The site considered here on the DNA/RNA-binding protein Alba, from a TACK group archaeon, poses a problem of mixed chemistry. Its helices and adjoining loops intersperse aliphatic side chains with serines, tyrosines and charged groups, so a binder must cover nonpolar surface while compensating any polar group it takes out of water. The binder is a 124-residue nanobody, numbered sequentially rather than by an antibody scheme. Every structure and binding effect described here is computed, not measured.

Target sequence: MLSEQRRVTVGNKPLSNYIALVSTFLSQGVKEVVIRGKGENISKAVDLYNILHRRLGDYLKLTNVSIGTERVGGRAVSYIEITLQRTY

Starting nanobody: QVQLQESGGGLEQAGDSLRLSCAASGLTVPLPAMGWFRQAPGKEREFVAYINLIRGSTYYTNSVKGRFTISRDNAKNTVYLQMNSLKPEDTAVYYCARLLFFDPDTNRPYASYWGQGTQVTVSS

Predicted complex (target, then binder):
Amino acid sequence: MLSEQRRVTVGNKPLSNYIALVSTFLSQGVKEVVIRGKGENISKAVDLYNILHRRLGDYLKLTNVSIGTERVGGRAVSYIEITLQRTY
Amino acid sequence: QVQLQESGGGLEQAGDSLRLSCAASGLTVPLPAMGWFRQAPGKEREFVAYINLIRGSTYYTNSVKGRFTISRDNAKNTVYLQMNSLKPEDTAVYYCARLLFFDPDTNRPYASYWGQGTQVTVSS
């Protein structure tokens, strides 16, 4: 099934919205979630990971972390991608 | 169509014991936790007890610690709430929930399915 992965890009909404979104994906059977944060939202992406890890560490495994730079409108912007996989 | 069925509610006197059961069926995705919540008339629903179904670890609200015990029977997809030393303030409708997790800091359950509730009444 092509829907085995979902991307969550952290933006300006409260952190609780992203927690709820990830939780919904996992409850629907999604096996892998990629949390993406750019620029000022990098710390918020890590905060999302930290909450999920604290609450679901036995249920989710950190499988990858990517960091780098992408260009947005000619401007270099730092990013993080954090990949979590359901263990059960 | 996830279904949770509570049972075991009733009328008890203060100091007595009661055991609630919650049987789950219809889950297509394994959710790692179950919990008990309660709602007294005119009050918001509050957390009582939670169990991680994978590791067996438990957590209780302060007012029930030492009196209530949550346990599980994974073969029957059932959790129990043993309620000892009952007090009138334990009077409420008790709901079981199957959930991804519960955040006690924000009093928020995530990805939750709820039962219909069972009434527990404790007279003095």
């Amino acid at each position: 099934m092509l829907s085995e992965q979902r991307r969550v890009t952290v933006g300006n909404k409260p952190l609780s919205n992203y927690i709820a979104l990830v939780s919904t994906f996992l409850s629907q059977g999604v096996k892998e979630v990629v949390i993406r944060g750019k620029g000022e939202n990098i710390s918020k992406a890590v905060d999302l990971y930290n909450i999920l890890h604290r609450r679901l560490g036995d249920y989710l495994k950190l499988t990858n972390v990517s960091i780098g730079t992408e260009r947005v409108g000619g401007r270099a912007v730092s990013y993080i991608e954090i990949t979590l996989q359901r263990t059960y | 169509q996830v279904q949770l069925q509570e049972s075991g509610g009733g009328l008890e006197q203060a100091g007595d014991s009661l055991r609630l059961s919650c049987a789950a069926s219809g889950l297509t995705v394994p959710l790692p936790a179950m919990g008990w919540f309660r709602q007294a008339p005119g009050k918001e629903r509050e957390f009582v007890a939670y169990i991680n179904l994978i590791r067996g670890s438990t957590y209780y609200t302060n007012s029930v610690k030492g009196r209530f015990t949550i346990s599980r029977d994974n073969a029957k997809n059932t959790v129990y709430l043993q309620m000892n030393s009952l007090k009138p303030e334990d009077t409420a409708v008790y709901y079981c929930a199957r959930l991804l997790f519960f955040d006690p800091d924000t009093n928020r359950p995530y990805a939750s399915y709820w039962g219909q509730g069972t009434q527990v009444t404790v007279s003095s």

Each step mutates the template, the best design so far, and is compared with it.

## Step 1: position 55

R55N replaces the binder's CDR2 Arg55, which lies against target Asp58 and forms a salt bridge with it. The prediction is that R55N probably leaves binding about as tight as before. Asn55 only grazes Asp58, suggesting that the ion pair contributes little, perhaps because water competes for both charges. The template is unchanged.

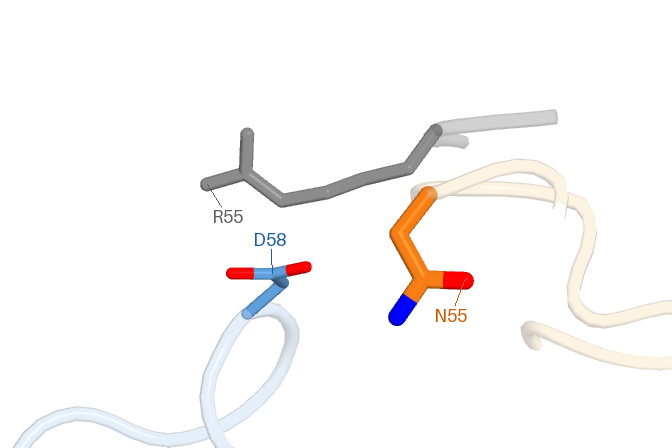
R55N is shown near target Asp58, with the old side chain gray, the new one orange and target residues blue, as in all close-ups. Throughout, dashed lines are the polar contacts of just the one model drawn; the discussion ignores those that don't recur across predictions.

## Step 2: position 100

L100N alters CDR3 Leu100, which nestles among target Ser23, Leu26, Leu56 and Tyr59. The change seems to hurt predicted binding severely, and is dropped. No reliable bound arrangement emerges. Asparagine is close to leucine in size, so the likely fault is polarity: neighboring leucines offer its amide no hydrogen bonds.

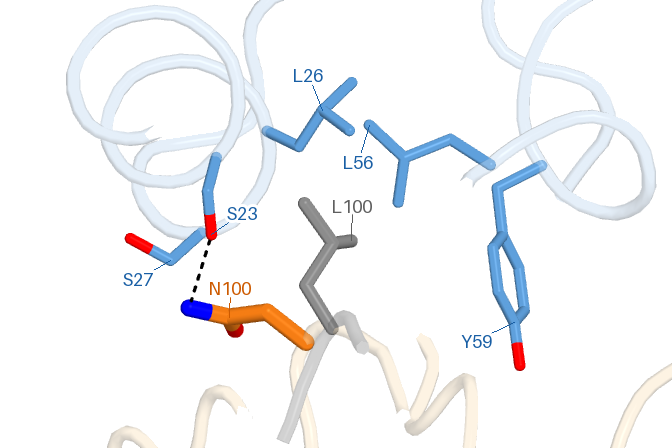
L100N is shown with target Ser23, Leu26, Ser27, Leu56 and Tyr59.

## Step 3: positions 29, 31, 103 and 111

V29I/L31Q/D103R/A111P spans CDR1 and CDR3. Val29 touches target Ser27 and Gly29, Leu31 touches Ser27, Asp103 pairs with target Arg55, and Ala111 meets Ser23. Swapping in these residues is expected to give a far weaker binder, and the template stays. The complex is too uncertain to read. Arg103 could repel target Arg55, but its effect is not isolated.

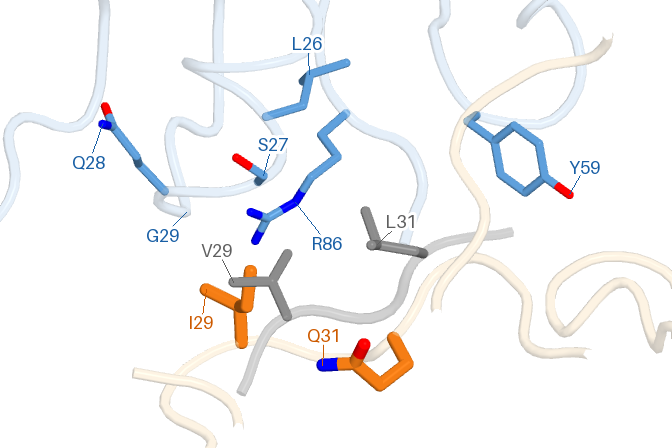
V29I and L31Q are shown with target Leu26, Ser27, Gln28, Gly29, Tyr59 and Arg86.

## Step 4: positions 32, 54, 55 and 110

In P32D/I54V/R55L/Y110S, the outgoing Pro32 contacts target Tyr59, Ile54 contacts Tyr88, Arg55 pairs with Asp58, and Tyr110 covers Ile19, Ala20 and Ser23. The set probably leaves modelled binding much looser, and is discarded. The nanobody has no dependable placement, possibly because nonpolar contact is removed in several places at once.

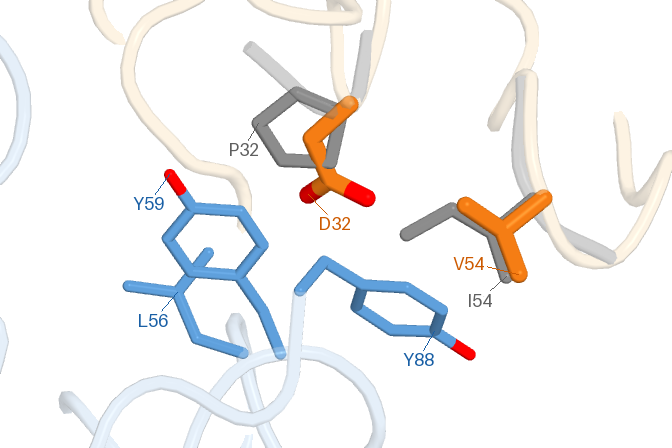
P32D and I54V are shown near target Leu56, Tyr59 and Tyr88, with the variant laid onto the template's pose.

## Step 5: position 52

N52D puts a negative charge on CDR2 Asn52, which has no consistent target contact. The change seems to help predicted binding greatly, and becomes the template.

Asp52 rests against target Tyr59 and hydrogen-bonds to it. The binder's Ile54 and Arg55 also gain contact with Tyr59, and Pro32 reaches Tyr88. Meanwhile Tyr59 loses its hydrogen bond to the Pro30 backbone and its contact with Leu100, and binder Arg55 no longer lies against Asp58. A carboxylate accepts a phenolic hydrogen bond more strongly than an amide does, which may draw CDR2 around this tyrosine.

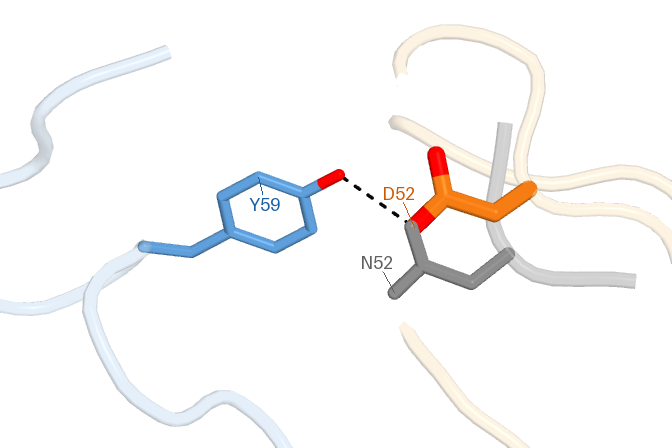
N52D is shown with target Tyr59.

## Step 6: position 103

D103Y replaces CDR3 Asp103, the salt-bridge partner of target Arg55. Swapping in tyrosine is predicted to make a much weaker binder, so Asp103 stays. No trustworthy complex results. The lost charge probably matters, although the bulk of the ring may also interfere.

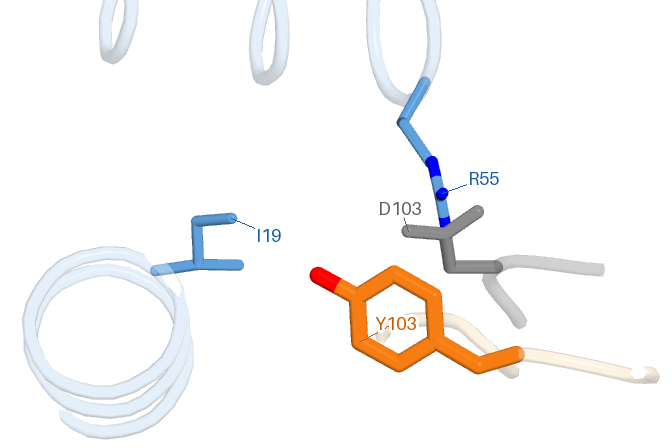
D103Y is shown with target Ile19 and Arg55.

## Step 7: positions 28, 29, 30 and 105

T28K/V29L/P30Y/D105E falls mostly in CDR1. In the template, Thr28 has no stable target contact, Val29 brushes Ser27, Pro30 touches Arg86, and CDR3 Asp105 pairs with target Arg55. Together the mutations probably tighten computed binding, and all are carried into the new template.

Tyr30 spreads across target Ser27, Gln28, Gly29 and Arg86, and makes a backbone hydrogen bond with Tyr88. The longer Glu105 pairs with target Arg54 instead of Arg55. Lys28 skims Ser27, while Leu29 makes no lasting contact. The broad aromatic contact is a plausible source of the gain, but credit belongs to the set as a whole.

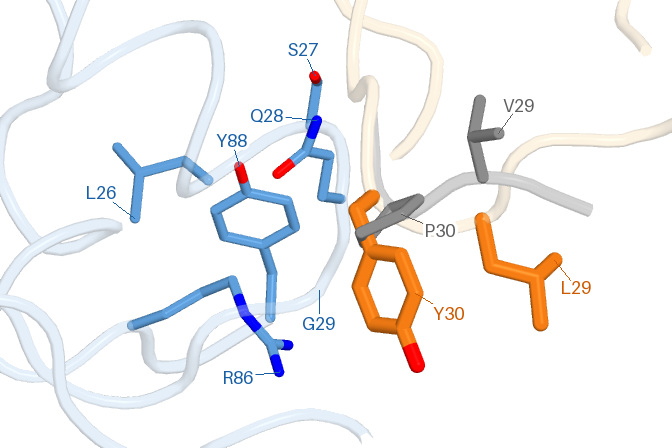
P30Y and V29L are shown with target Leu26, Ser27, Gln28, Gly29, Arg86 and Tyr88.

## Step 8: position 54

I54V shortens CDR2 Ile54, which touches both target Tyr59 and Tyr88. The change seems to hurt predicted affinity, and is not kept. Val54 retains Tyr59 but loses Tyr88, suggesting that isoleucine's extra carbon is needed to span the rings.

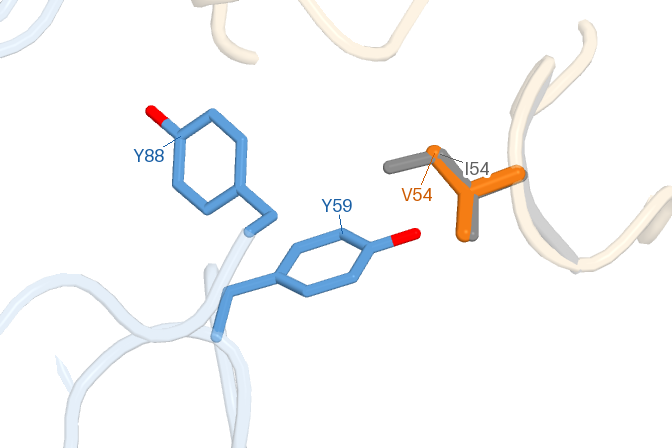
I54V is shown with target Tyr59 and Tyr88.

## Step 9: positions 30, 31, 100 and 104

Y30W/L31F/L100V/P104A changes Tyr30, which lies over target Ser27 to Gly29 and Arg86; Leu31, on Ser27; Leu100, among Ser23, Leu26 and Leu56; and Pro104, on target Arg55. Swapping in this set is expected to weaken binding sharply, and the template stands. The docking is uncertain. All the replacements are hydrophobic, so shape may matter as much as nonpolar character.

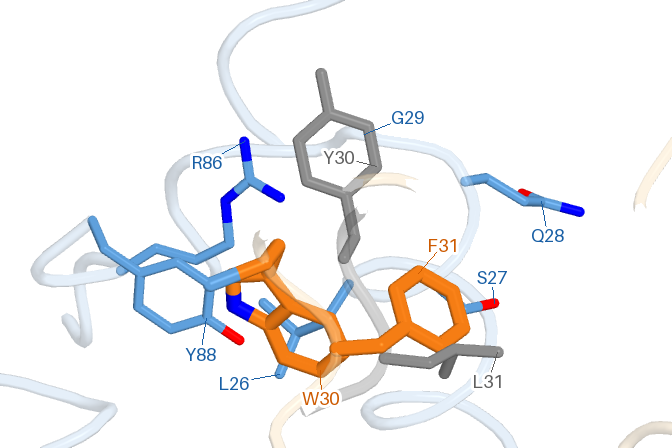
Y30W and L31F are shown with target Leu26, Ser27, Gln28, Gly29, Arg86 and Tyr88.

## Step 10: position 101

F101V replaces CDR3 Phe101, whose ring sits against target Ile19, Arg55 and Leu56. It probably leaves modelled binding far looser, so Phe101 is retained. No convincing bound structure is obtained. Valine presumably lacks the reach and flat face to cover the aliphatic residues and the arginine together.

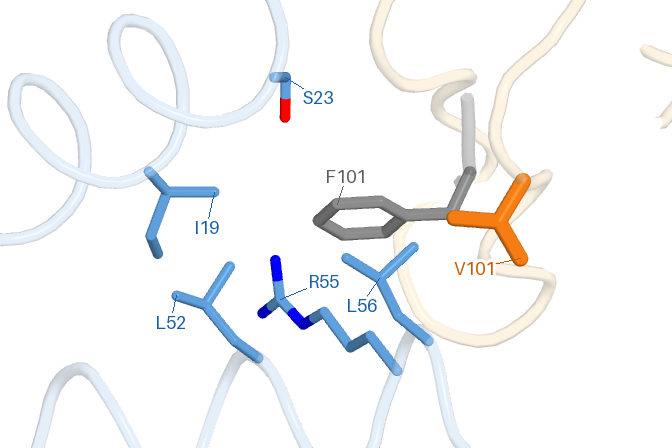
F101V is shown with target Ile19, Ser23, Leu52, Arg55 and Leu56.

## Step 11: positions 28, 52, 53 and 108

In K28S/D52N/L53W/R108A, the outgoing Lys28 skims target Ser27, Asp52 hydrogen-bonds to Tyr59, Leu53 has no regular contact, and CDR3 Arg108 hydrogen-bonds to Ser16. The combination seems to hurt predicted binding badly, and is set aside. Its binding mode is unresolved. Reversing step 5 probably contributes, though the other mutations may add to the loss.

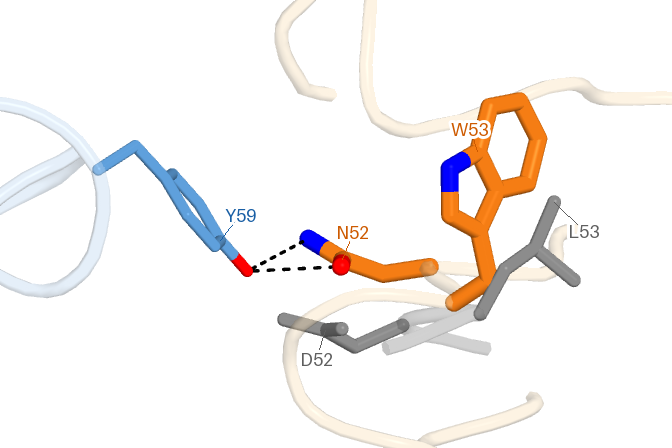
D52N and L53W are shown with target Tyr59.

## Step 12: position 110

Y110V alters CDR3 Tyr110, which covers target Ile19 and Ala20. Swapping in valine is predicted to give a much weaker binder, and the template is unchanged.

Val110 reaches only Ile19. Elsewhere, Pro104 leaves target Arg55 and Glu105 loses its salt bridge to target Arg54, while Asp103 packs against target Arg55 and binder Tyr113 settles on Ser27. The large ring may therefore both cover the helix and hold CDR3 in position.

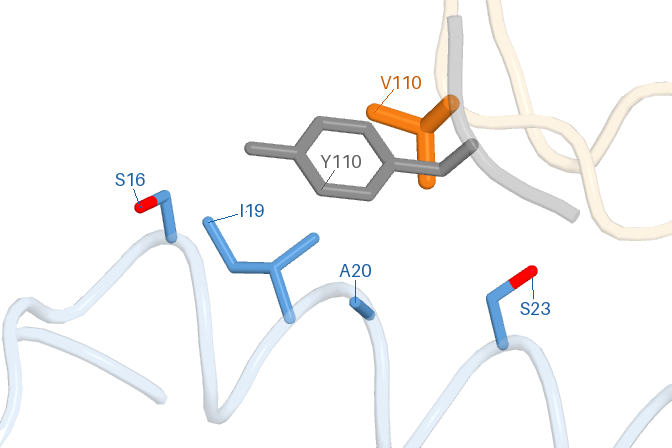
Y110V is shown with target Ser16, Ile19, Ala20 and Ser23.

## Step 13: positions 52, 101, 108 and 110

D52A/F101L/R108E/Y110P replaces the hydrogen-bond partners of target Tyr59 and Ser16, Asp52 and Arg108, along with Phe101 and Tyr110, which both touch Ile19. It probably loosens computed binding greatly, and is not adopted. The model cannot place the nanobody reliably. Losing the rings is consistent with steps 10 and 12, but individual effects cannot be separated.

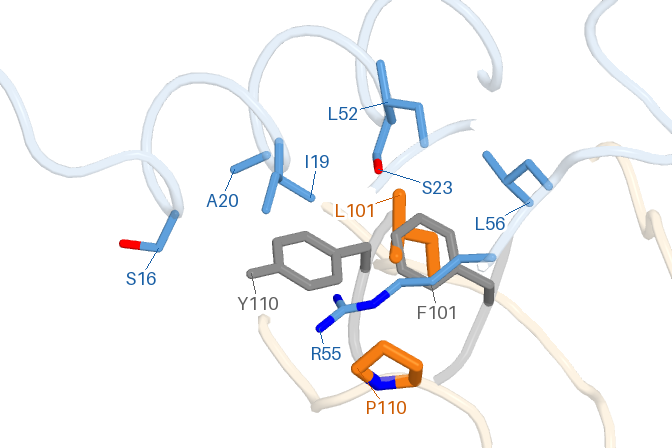
F101L and Y110P are shown with target Ser16, Ile19, Ala20, Ser23, Leu52, Arg55 and Leu56.

## Step 14: positions 30, 52, 108 and 109

Y30P/D52S/R108A/P109E changes Tyr30, on the target's Ser27 to Gly29 stretch and Arg86; Asp52, bonded to Tyr59; Arg108, bonded to Ser16; and Pro109, which has no persistent contact. The set seems to hurt predicted binding heavily, and the template stays. No clear interface emerges. Earlier templates accommodate Pro30, so that reversion alone is an unlikely explanation; the disturbed hydrogen bonds may contribute.

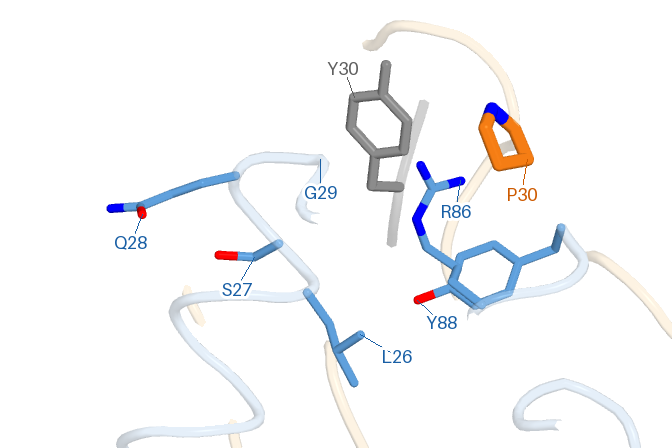
Y30P is shown near target Leu26, Ser27, Gln28, Gly29, Arg86 and Tyr88, with the variant laid onto the template's pose.

## Step 15: positions 30, 32, 101 and 111

Y30N/P32I/F101Y/A111L again alters Tyr30, together with Pro32, on target Tyr59 and Tyr88; Phe101, on Ile19, Arg55 and Leu56; and Ala111, on Ser23. Swapping these in is expected to leave a far weaker binder, and they are dropped. The bound geometry is undetermined. Tyr101 might bury a hydroxyl and Leu111 might crowd the helix, but neither is tested alone.

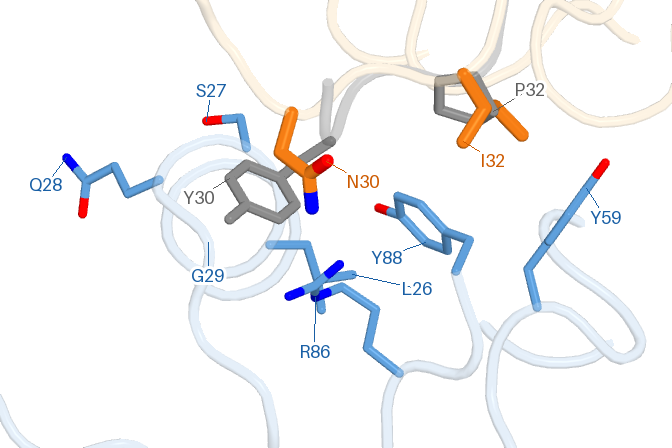
Y30N and P32I are shown with target Leu26, Ser27, Gln28, Gly29, Tyr59, Arg86 and Tyr88.

## Step 16: positions 28, 55, 103 and 113

In K28V/R55N/D103N/Y113F, the outgoing Lys28 and Tyr113 both graze target Ser27, binder Arg55 rests on Tyr59, and Asp103 pairs with target Arg55. The variant probably binds far less tightly according to the model, and is not kept. It yields no credible complex. Neutralizing Asp103 is a suspect, given step 6. R55N cannot be cleared by step 1, however, because that arginine has since changed partners.

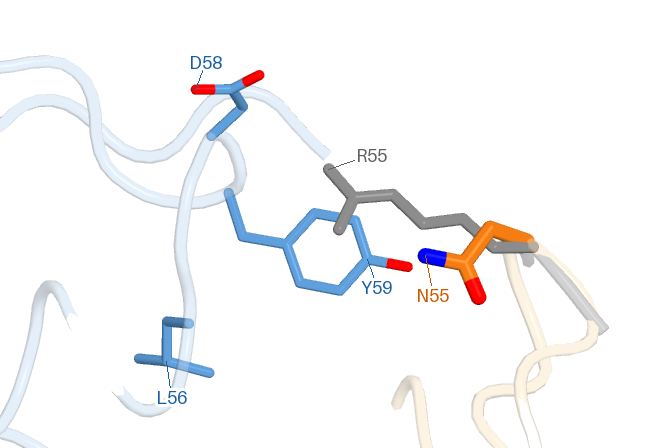
R55N is shown near target Leu56, Asp58 and Tyr59, with the variant laid onto the template's pose.

## Step 17: positions 30, 32, 105 and 108

Y30L/P32M/E105W/R108N replaces Tyr30 and Pro32, which both engage target Tyr88 among other residues, plus Glu105, paired with target Arg54, and Arg108, bonded to Ser16. The changes seem to hurt predicted binding substantially, and the template holds. Without a well-defined complex, the contacts cannot identify a cause.

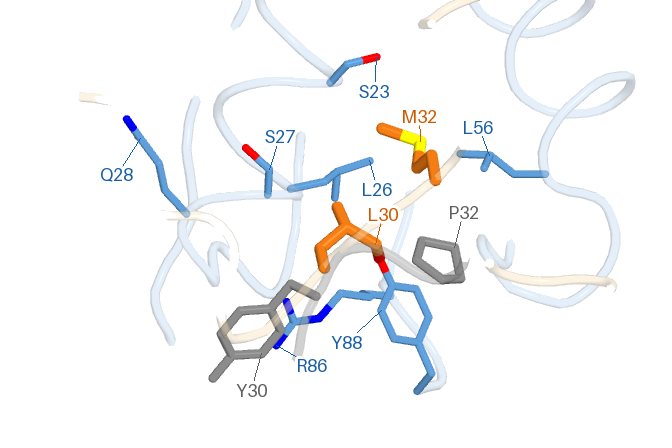
Y30L and P32M are shown with target Ser23, Leu26, Ser27, Gln28, Leu56, Arg86 and Tyr88.

## Step 18: position 32

P32G removes the ring of CDR1 Pro32, which lies against target Tyr59 and Tyr88. Swapping in glycine is predicted to make a much weaker binder, so Pro32 stays. The nanobody's position becomes uncertain. Proline likely provides both a compact surface for aromatic stacking and backbone rigidity, a combination also missing from the aspartate, isoleucine and methionine tried here alongside other mutations.

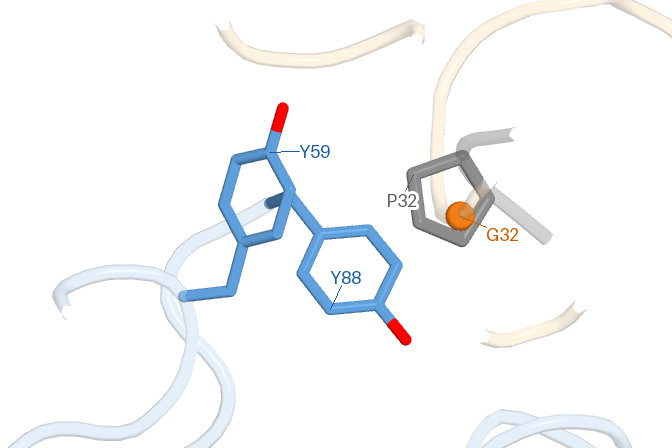
P32G is shown near target Tyr59 and Tyr88, with the variant laid onto the template's pose.

## What the target wants

The best design is the step 7 template, carrying T28K/V29L/P30Y/N52D/D105E. Its interface is modelled with confidence, and it is predicted to bind far better than the starting nanobody.

Final nanobody: QVQLQESGGGLEQAGDSLRLSCAASGLKLYLPAMGWFRQAPGKEREFVAYIDLIRGSTYYTNSVKGRFTISRDNAKNTVYLQMNSLKPEDTAVYYCARLLFFDPETNRPYASYWGQGTQVTVSS

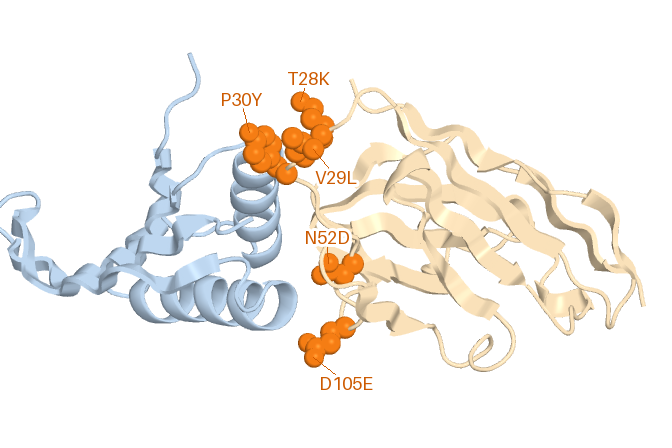
The final complex is shown with the target pale blue, the binder pale orange and side chains that differ from the start as orange spheres.

Along the target's helices, the predictions favor a closely fitted nonpolar CDR3: Leu100 against Leu26 and Leu56, aromatic Phe101 against Ile19, Arg55 and Leu56, and a large ring, Tyr110, over Ile19 and Ala20. Beside these, they favor a carboxylate at binder position 103 facing target Arg55.

At target Tyr59 and Tyr88, they favor Asp52 as the hydrogen-bond acceptor for Tyr59, with rigid Pro32 and full-length Ile54 touching both rings. Tyr30 over the Ser27 to Gly29 stretch and Glu105 facing target Arg54 are supported only as part of a group, while the starting salt bridge to Asp58 appears dispensable.

The predictions disfavor a polar residue at binder position 100, smaller side chains at 32, 54, 101 or 110, and loss of the negative charge at 52 or 103.